# Mutating a minibinder against a bacterial AAA-type ATPase

The target is a bacterial ATPase AAA-type core domain-containing protein.

Target sequence: MPNLNSLALSSNVTFFGGGNGLYILDEPEAALSPIKQMAMLTIINELVKKKSQFIIATHSPILMAYPDADIFVIDDDGIMKTPYKKTDNYIITRKFLENPEKMMGYLFE

Starting binder: MSEERRRVVIFERRRRGGGEEEERSREAEAEGESEEARERRRLLEEAARLVAEIRRRRRERGEEGEVEIAPIEKMNVESLKFLIEILKEILEEA

The predicted pose of the binder on its target:
């Protein structure tokens, strides 16, 4: 694992190994494979253990799954704190992956 | 309130049947610097000011933690408003 003194997983984000940081991330999953997104979860968790805070704008059902994250869904009518499994990102991704062939049937009919 | 701390806040712009397309249309309309483009610029400036103030207060308190912010120039107005609300909460706690 790379040294947590500093680590860049995307061109615009650097993670520092020191504690008590504040990270404001905008779609940090862009151009990352699912395995790299899971590695990012690992880094986030290590930094949270060191009192760091994260504000993340994301559509990734992998990143949104971080335990105990407060998830807020924003639409034209307002902002709603939403449990992970009630988000469209989770629901639609789960349905698709459970039976991609059936889902393709619906999409292509 | 629960002992939960806001260590990880995630937010997502939920589309209303075409939110990304509407967002892009509003950005395309910015060629005359529409009211939305001016609002967006003001929000970006406020976010930058809040982050700078957070860094300043942390420096004054001797806190060594990094404050890292990705480029946010492409966030839509609603996402920027939410980010500003969270930054204000963090600033009050700092």
């Amino acid at each position: 694992m790379p040294n947590l003194n500093s680590l860049a997983l995307s061109s615009n984000v650097t993670f520092f190994g020191g504690g008590n940081g504040l990270y404001i991330l905008d779609e940090p999953e862009a151009a990352l494979s699912p395995i790299k997104q899971m590695a990012m979860l690992t880094i986030i968790n290590e930094l949270v253990k060191k009192k760091s805070q994260f504000i993340i704008a994301t559509h990734s059902p992998i990143l949104m799954a971080y335990p105990d994250a407060d998830i807020f869904v924003i639409d034209d009518d307002g902002i709603m704190k939403t449990p992970y499994k009630k988000t469209d990102n989770y629901i639609i991704t789960r349905k698709f992956l459970e039976n991609p062939e059936k889902m393709m049937g619906y999409l292509f009919e | 309130m629960s002992e939960e701390r806001r260590r990880v806040v995630i937010f997502e712009r939920r589309r209303r049947g075409g939110g990304e397309e509407e967002e892009r249309s509003r950005e395309a309309e910015a060629e005359g610097e529409s009211e939305e483009a001016r609002e967006r610029r003001r929000l970006l400036e406020e976010a930058a000011r809040l982050v700078a103030e957070i860094r300043r207060r942390r420096r004054e308190r001797g806190e060594e933690g990094e404050v890292e912010i990705a480029p946010i120039e492409k966030m839509n107005v609603e996402s920027l408003k939410f980010l500003i609300e969270i930054l204000k909460e963090i600033l009050e706690e700092a």

Everything we say about binding comes from computed structures, with nothing measured in the laboratory.

## Valine 9 to isoleucine, glutamate 68 to isoleucine

We begin with binder valine 9 to isoleucine and glutamate 68 to isoleucine, and the result is predicted to bind more tightly. Both strand positions keep their backbone hydrogen bonds, and position 9 still rests against target Phe72. Ile68 now reaches target Phe16 as well as Tyr23. A hydrocarbon plausibly suits those rings better than a charge, though either mutation could contribute. This becomes our working design.

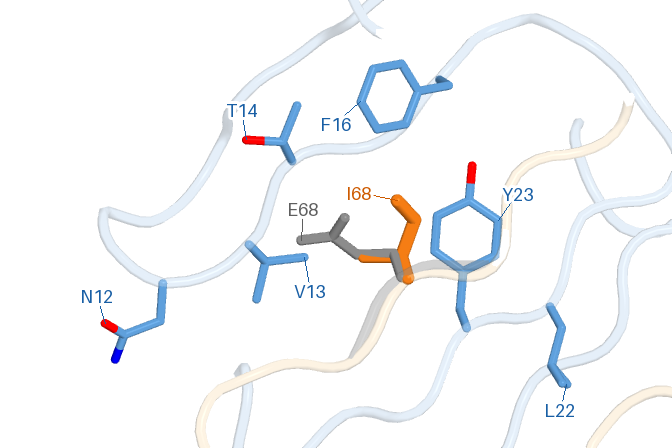
Glutamate 68 to isoleucine near target Phe16 and Tyr23, with the old side chain gray, the new one orange and target residues blue. In every panel, a dashed line is a polar contact in that particular model; the text counts only contacts that most of the models share.

## Valine 8 to arginine, glutamate 63 to asparagine

With valine 8 to arginine and glutamate 63 to asparagine, predicted binding is far weaker. Val8 nestles among target Phe54, Tyr66 and Ala69; arginine leaves them for Val48, and binder Arg7 loses its hydrogen bonds to the target. Asn63 gains a hydrogen bond to target Asn20, but putting a charge at a hydrophobic site probably costs more. We keep neither mutation.

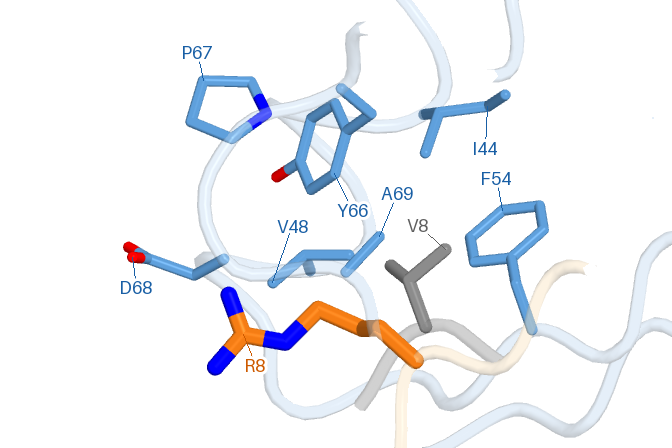
Valine 8 to arginine, with target Val48, Phe54, Tyr66 and Ala69.

## Isoleucine 69 to glutamine, phenylalanine 82 to glutamine

This round, isoleucine 69 to glutamine and phenylalanine 82 to glutamine give a variant predicted to bind far more weakly. Position 69 all but lets go of target Ile24. Where Phe82 covers target Phe72, Ile74 and Ile79, glutamine reaches only Ile74. Polar amides seem poor partners for these oily surfaces.

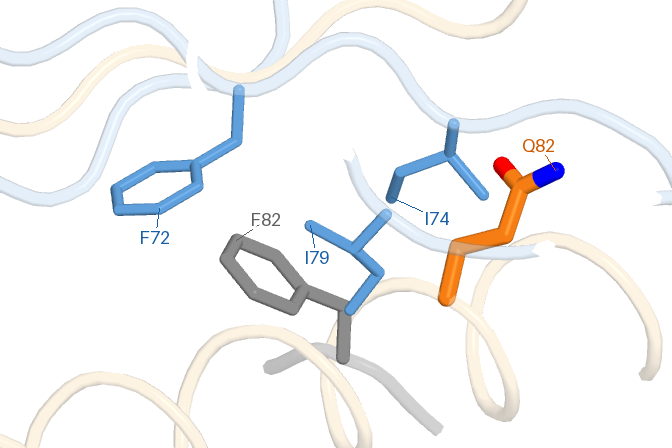
Phenylalanine 82 to glutamine beside target Phe72, Ile74 and Ile79.

## Glutamate 78 to proline

Changing glutamate 78 to proline leaves predicted binding about the same. Either residue only grazes target Ile74, so there is little contact to lose. Proline often disrupts helices, yet this one appears to tolerate it. The working design keeps glutamate.

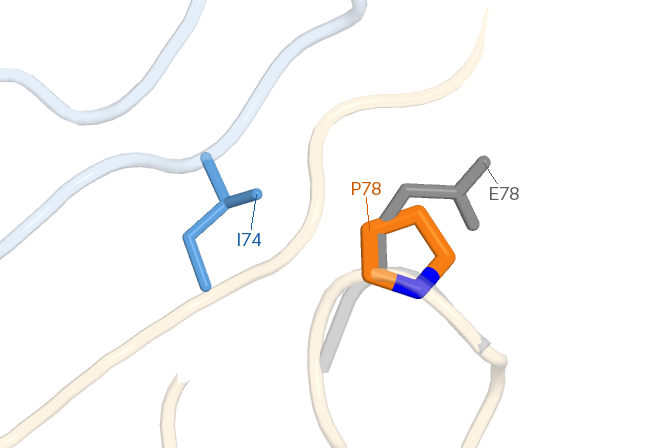
Glutamate 78 to proline near target Ile74.

## Isoleucine 54 to valine, isoleucine 68 to threonine

Take isoleucine 54 to valine and isoleucine 68 to threonine, and the design is predicted to bind much more weakly. In the binder's first helix, the shorter Val54 scarcely reaches target Leu22. Thr68 holds its backbone bonds and target Tyr23 but gives up Phe16. Both mutations remove hydrophobic contact, a likely source of the loss.

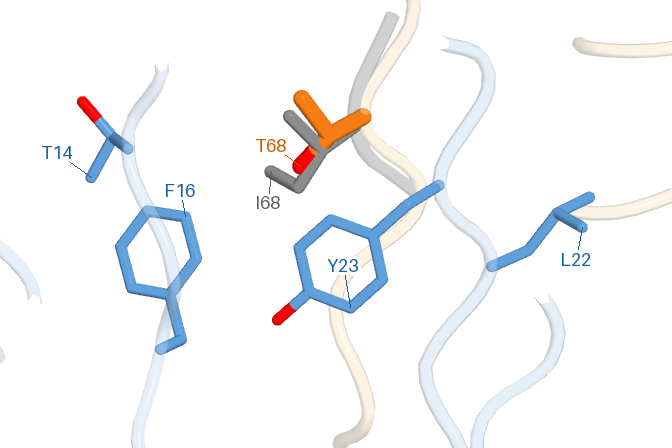
Isoleucine 68 to threonine, with target Phe16, Leu22 and Tyr23.

## Alanine 70 to glycine

Alanine 70 to glycine, on its own, is predicted to tighten binding. This loop residue keeps its backbone hydrogen bond to target Ile24 and stops touching Leu25. Elsewhere, binder Glu12 gains a hydrogen bond to target Asn89, while binder Arg14 loses a salt bridge to target Asp75. Glycine may let the loop relax, but the contacts offer no clear explanation. Gly70 joins the working design.

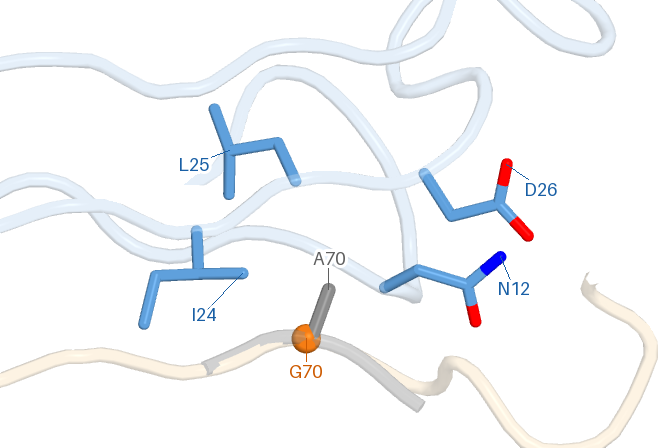
Alanine 70 to glycine alongside target Ile24, Leu25 and Asp26.

## Phenylalanine 11 to leucine, arginine 13 to aspartate

Next come phenylalanine 11 to leucine and arginine 13 to aspartate, both in the first strand, and predicted binding is essentially unchanged. Leu11 retains its backbone bonds and its packing against target Ile55 and Ala57, but sheds packing against Ile56, Phe72 and Ile74. Position 13 loses its salt bridge to target Asp76. New contacts, including a bridge from binder Arg14 to target Asp75, may compensate. We carry neither forward.

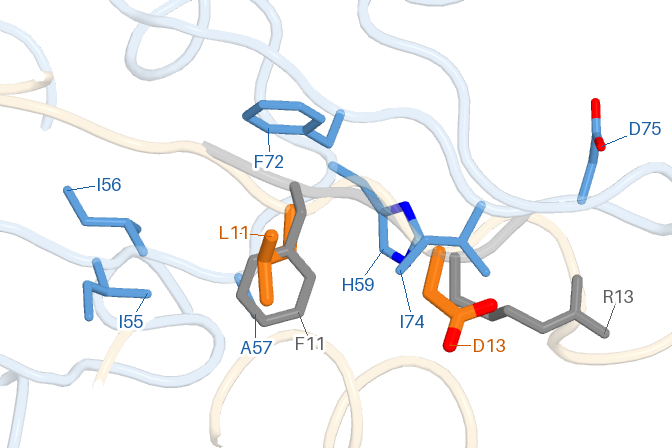
Phenylalanine 11 to leucine and arginine 13 to aspartate, with target Ile55, Ala57, Phe72 and Ile74.

## Isoleucine 69 to valine, serine 79 to methionine

The variant with isoleucine 69 to valine and serine 79 to methionine is predicted to bind more weakly. Val69 still meets target Ile24, and Met79, in the second helix, merely brushes target Ala57 and Ile74. The visible losses lie elsewhere: binder Phe11 no longer packs against target Ile56, nor binder Ile90 against target Gln53. This round alone cannot separate the two mutations.

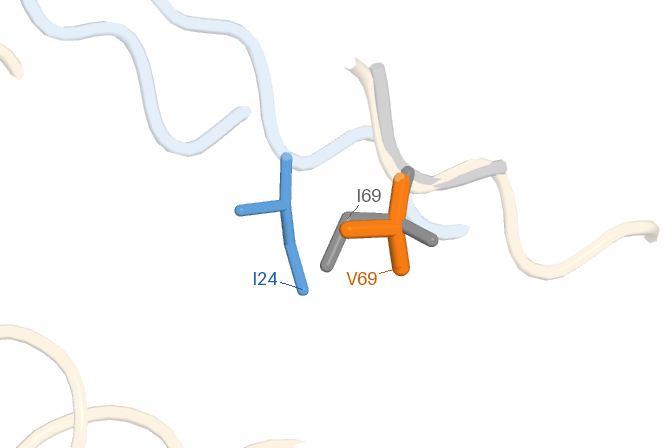
Isoleucine 69 to valine next to target Ile24.

## Arginine 7 to valine, valine 67 to phenylalanine

After arginine 7 to valine and valine 67 to phenylalanine, predicted binding is much weaker, and the binder cannot be placed reliably. In the working design, Arg7 lies against target Val48 and Lys51 and hydrogen-bonds to the latter's backbone, while binder Val67 sits on target Leu22. Lost reach or added bulk could be responsible, but we have no trustworthy new contacts to check.

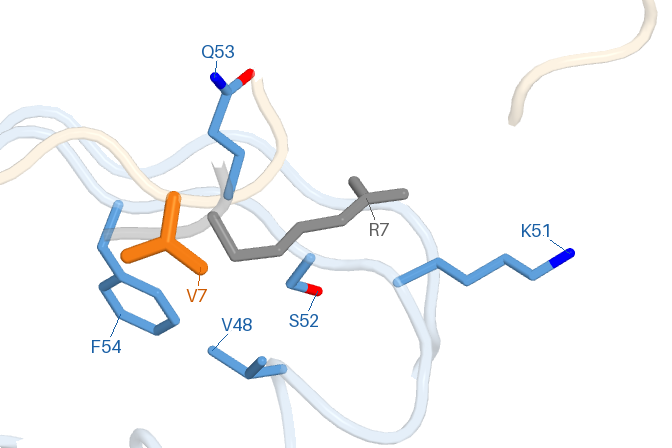
Arginine 7 to valine, overlaid on the working design's pose, near target Val48, Lys51 and Phe54.

## Serine 79 to methionine

Now serine 79 to methionine comes alone, and it too is predicted to bind more weakly. The longer side chain still only skims target Ala57 and Ile74, and binder Glu12 loses its hydrogen bond to target Asn89. So methionine is unfavorable even without Val69, perhaps because it nudges the interface while adding little packing.

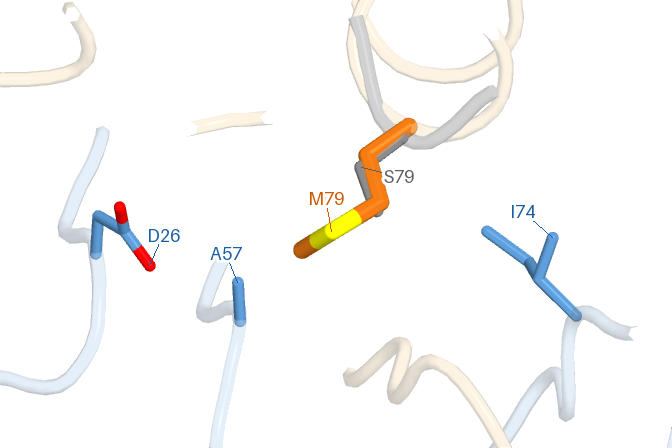
Serine 79 to methionine, with target Asp26, Ala57 and Ile74.

## Isoleucine 10 to tyrosine, valine 51 to leucine

Isoleucine 10 to tyrosine with valine 51 to leucine is predicted to weaken binding greatly. Ile10 touches target Met64 and Ala69; tyrosine adds neighbors including Ile56, Thr58 and Tyr66, plus a hydrogen bond to the target backbone at Leu63. Binder position 51 hardly meets target Ile24 either way. The contacts do not explain the loss, though crowding is possible. Notice that more contact need not mean a better design.

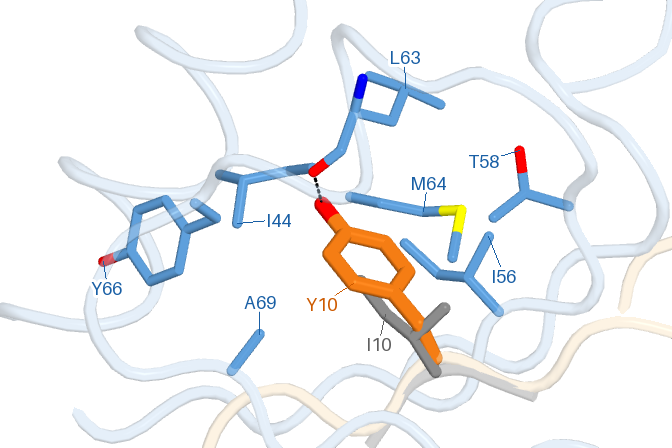
Isoleucine 10 to tyrosine among target Ile56, Leu63, Met64 and Tyr66.

## Arginine 6 to valine, valine 67 to arginine

With arginine 6 to valine and valine 67 to arginine, the design is predicted to bind far more weakly, and no dependable arrangement emerges. Valine cannot reproduce the salt bridge from binder Arg6 to target Asp70, and Arg67 brings a charge to a position facing target Leu22. Both rounds replacing Val67 go badly, which suggests it matters without isolating it.

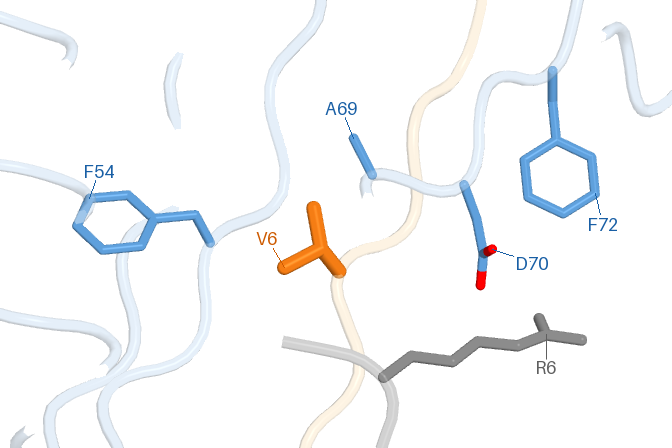
Arginine 6 to valine, superimposed on the working design's pose, beside target Phe54, Asp70 and Phe72.

## Phenylalanine 11 to leucine, glutamate 66 to tyrosine

Pairing phenylalanine 11 to leucine with glutamate 66 to tyrosine gives far weaker predicted binding and leaves the binder's position uncertain. The original Glu66, in a loop, touches target Phe16 and pairs its backbone with target Leu22. Since Leu11 is tolerated alongside Asp13, suspicion falls on Tyr66 or on the combination.

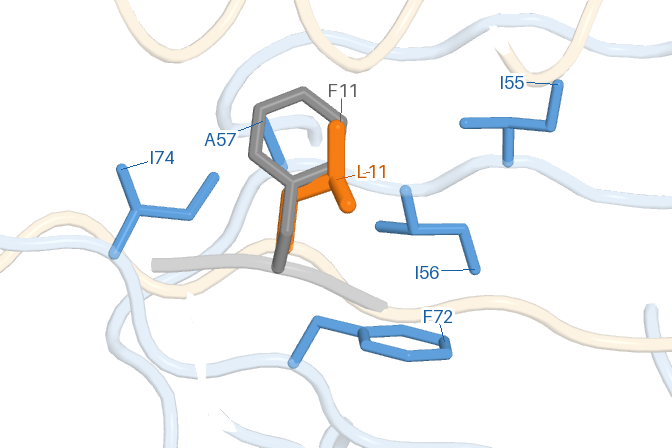
Phenylalanine 11 to leucine, with target Ile55, Ala57, Phe72 and Ile74.

## Phenylalanine 11 to tryptophan, arginine 58 to asparagine

Phenylalanine 11 to tryptophan and arginine 58 to asparagine yield a design predicted to bind much more weakly, again without a reliable complex. Tryptophan may be too large for the space between target Ile55, Ala57 and Phe72. Asparagine may also be too short to copy the hydrogen bond from binder Arg58 to the backbone of target Asn20.

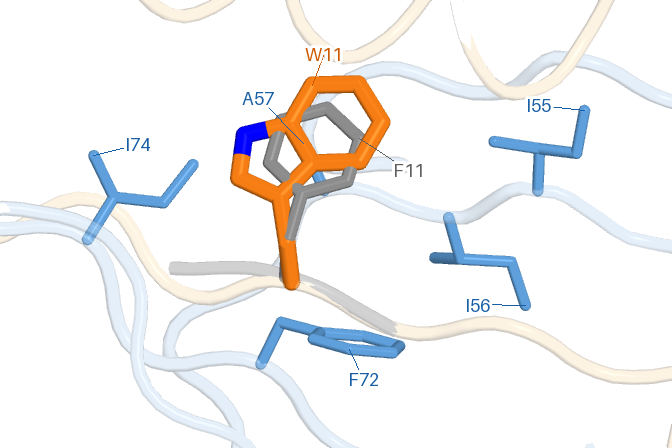
Phenylalanine 11 to tryptophan amid target Ile55, Ala57 and Phe72.

## Glutamate 12 to tyrosine, glycine 19 to arginine

Change glutamate 12 to tyrosine and glycine 19 to arginine, and the design is predicted to bind more tightly. Tyr12 preserves the strand pairing, the contact with target His59 and the hydrogen bond to Asn89, while adding packing against target Met64, Val73 and Asn89. Position 19 makes no lasting contact before or after, though binder Arg14 and Arg16 gain salt bridges to target Asp75 and Asp77, respectively. Tyrosine's ring and polar tip offer a plausible explanation, but the mutations come together, and both enter the working design.

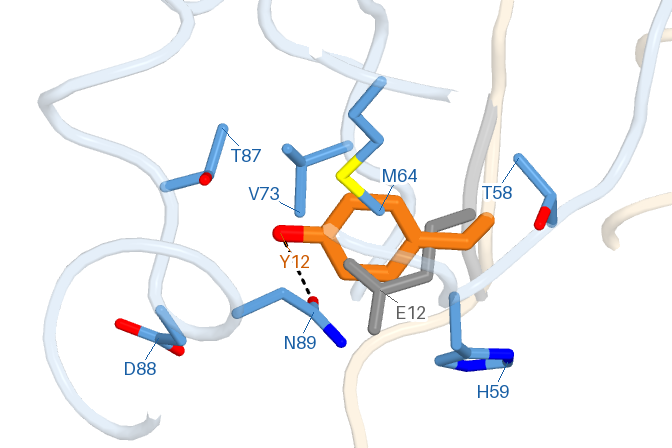
Glutamate 12 to tyrosine, with target His59, Met64, Val73 and Asn89.

## Arginine 6 to alanine

Trimming arginine 6 to alanine makes no appreciable difference to predicted binding. The salt bridge to target Asp70 goes, but alanine still touches that residue and keeps its backbone hydrogen bond to target Gln53. Binder Arg5 and Arg7 also pick up bonds to Gln53. The bridge looks dispensable, though the working design retains Arg6.

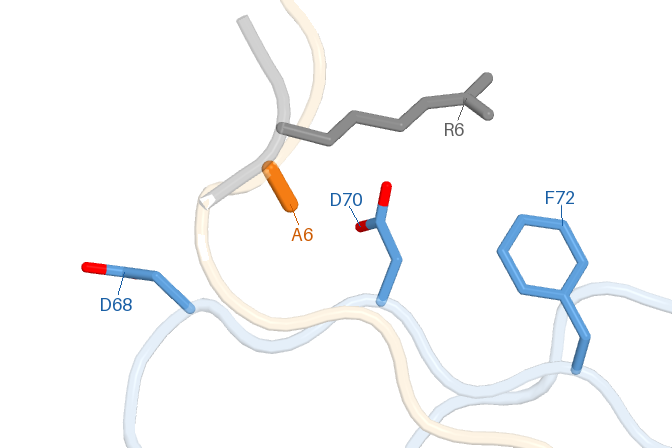
Arginine 6 to alanine near target Asp68, Asp70 and Phe72.

## Phenylalanine 11 to tyrosine, isoleucine 54 to phenylalanine

For phenylalanine 11 to tyrosine plus isoleucine 54 to phenylalanine, the prediction is far weaker binding. Tyr11 keeps the old contacts and adds target Ile74, and binder Phe54 still meets target Leu22, so local contacts do not account for it. Among the losses elsewhere, binder Leu87 comes off target Ile24, hinting that extra bulk disturbs neighboring packing.

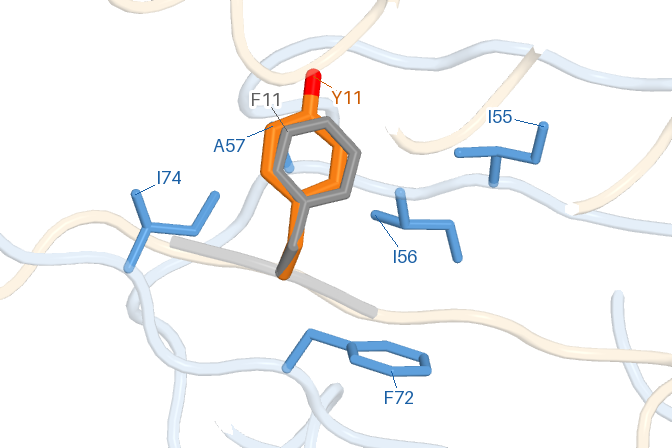
Phenylalanine 11 to tyrosine beside target Ile55, Phe72 and Ile74.

## Phenylalanine 11 to asparagine, serine 79 to lysine

With phenylalanine 11 to asparagine and serine 79 to lysine, the variant is predicted to bind far more weakly, and it shifts on the target. Asn11 trades hydrophobic packing and strand pairing for a side-chain hydrogen bond to the backbone of target Thr58. Lys79 forms salt bridges with target Asp26 and Glu27, apparently too little to compensate. The working design stands.

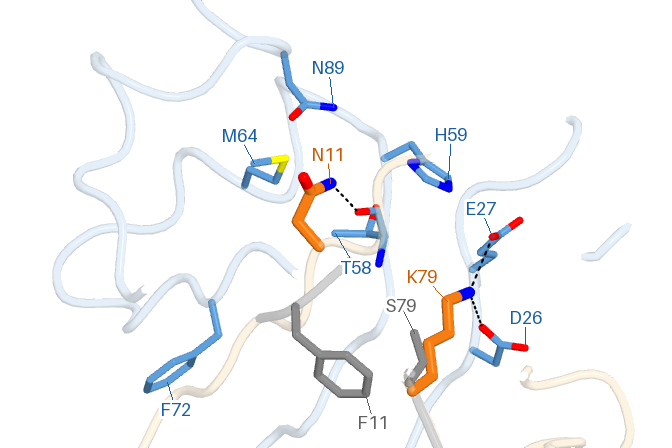
Phenylalanine 11 to asparagine and serine 79 to lysine, with target Asp26, Glu27, Thr58 and Phe72.

## What this target wants from a binder

The best design carries valine 9 to isoleucine, glutamate 12 to tyrosine, glycine 19 to arginine, glutamate 68 to isoleucine and alanine 70 to glycine. It is predicted to bind far more tightly than the starting binder, with a confidently modelled interface.

Its sequence: MSEERRRVIIFYRRRRGGREEEERSREAEAEGESEEARERRRLLEEAARLVAEIRRRRRERGEEGEVIIGPIEKMNVESLKFLIEILKEILEEA

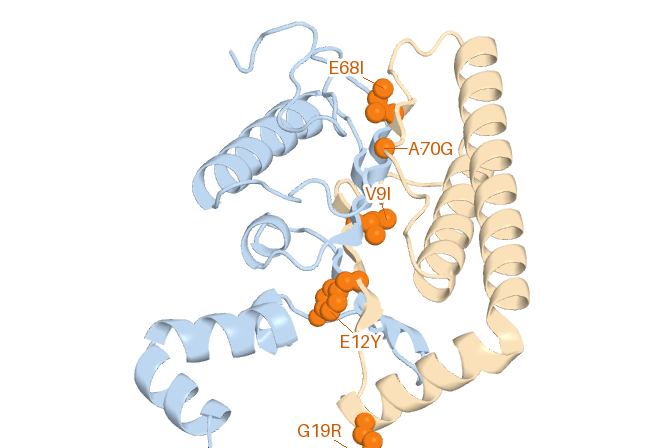
The whole final complex, with the target pale blue, the binder pale orange and side chains that differ from the start as orange spheres.

The predictions favor a binder that pairs backbones with the target in two places. Binder residues 7 to 14 run between the target's stretches Phe54 to Thr58 and Asp70 to Ile74, while binder residues 66 to 70 follow target Leu22 to Ile24.

Along these binder segments, they favor branched hydrophobic side chains at 8, 9, 10, 67, 68 and 69, phenylalanine at 11, tyrosine at 12 and glycine at 70. Only glycine's benefit is shown in isolation. Binder Ile54, Phe82, Leu83, Ile86, Leu87 and Ile90 add hydrophobic cover from the helices, and arginines at 13, 14 and 16 meet the target's acidic run from Asp75 to Asp77. Binder position 6 tolerates alanine, and 78 tolerates proline.

The predictions disfavor methionine at 79. From paired mutations, and so less certainly, they also disfavor polar or charged replacements at 8, 11, 67, 68, 69 and 82, and larger aromatics at 10, 11, 54, 66 and 67. Above all, they favor keeping the backbone pairing and hydrophobic fit intact over collecting extra hydrogen bonds or salt bridges.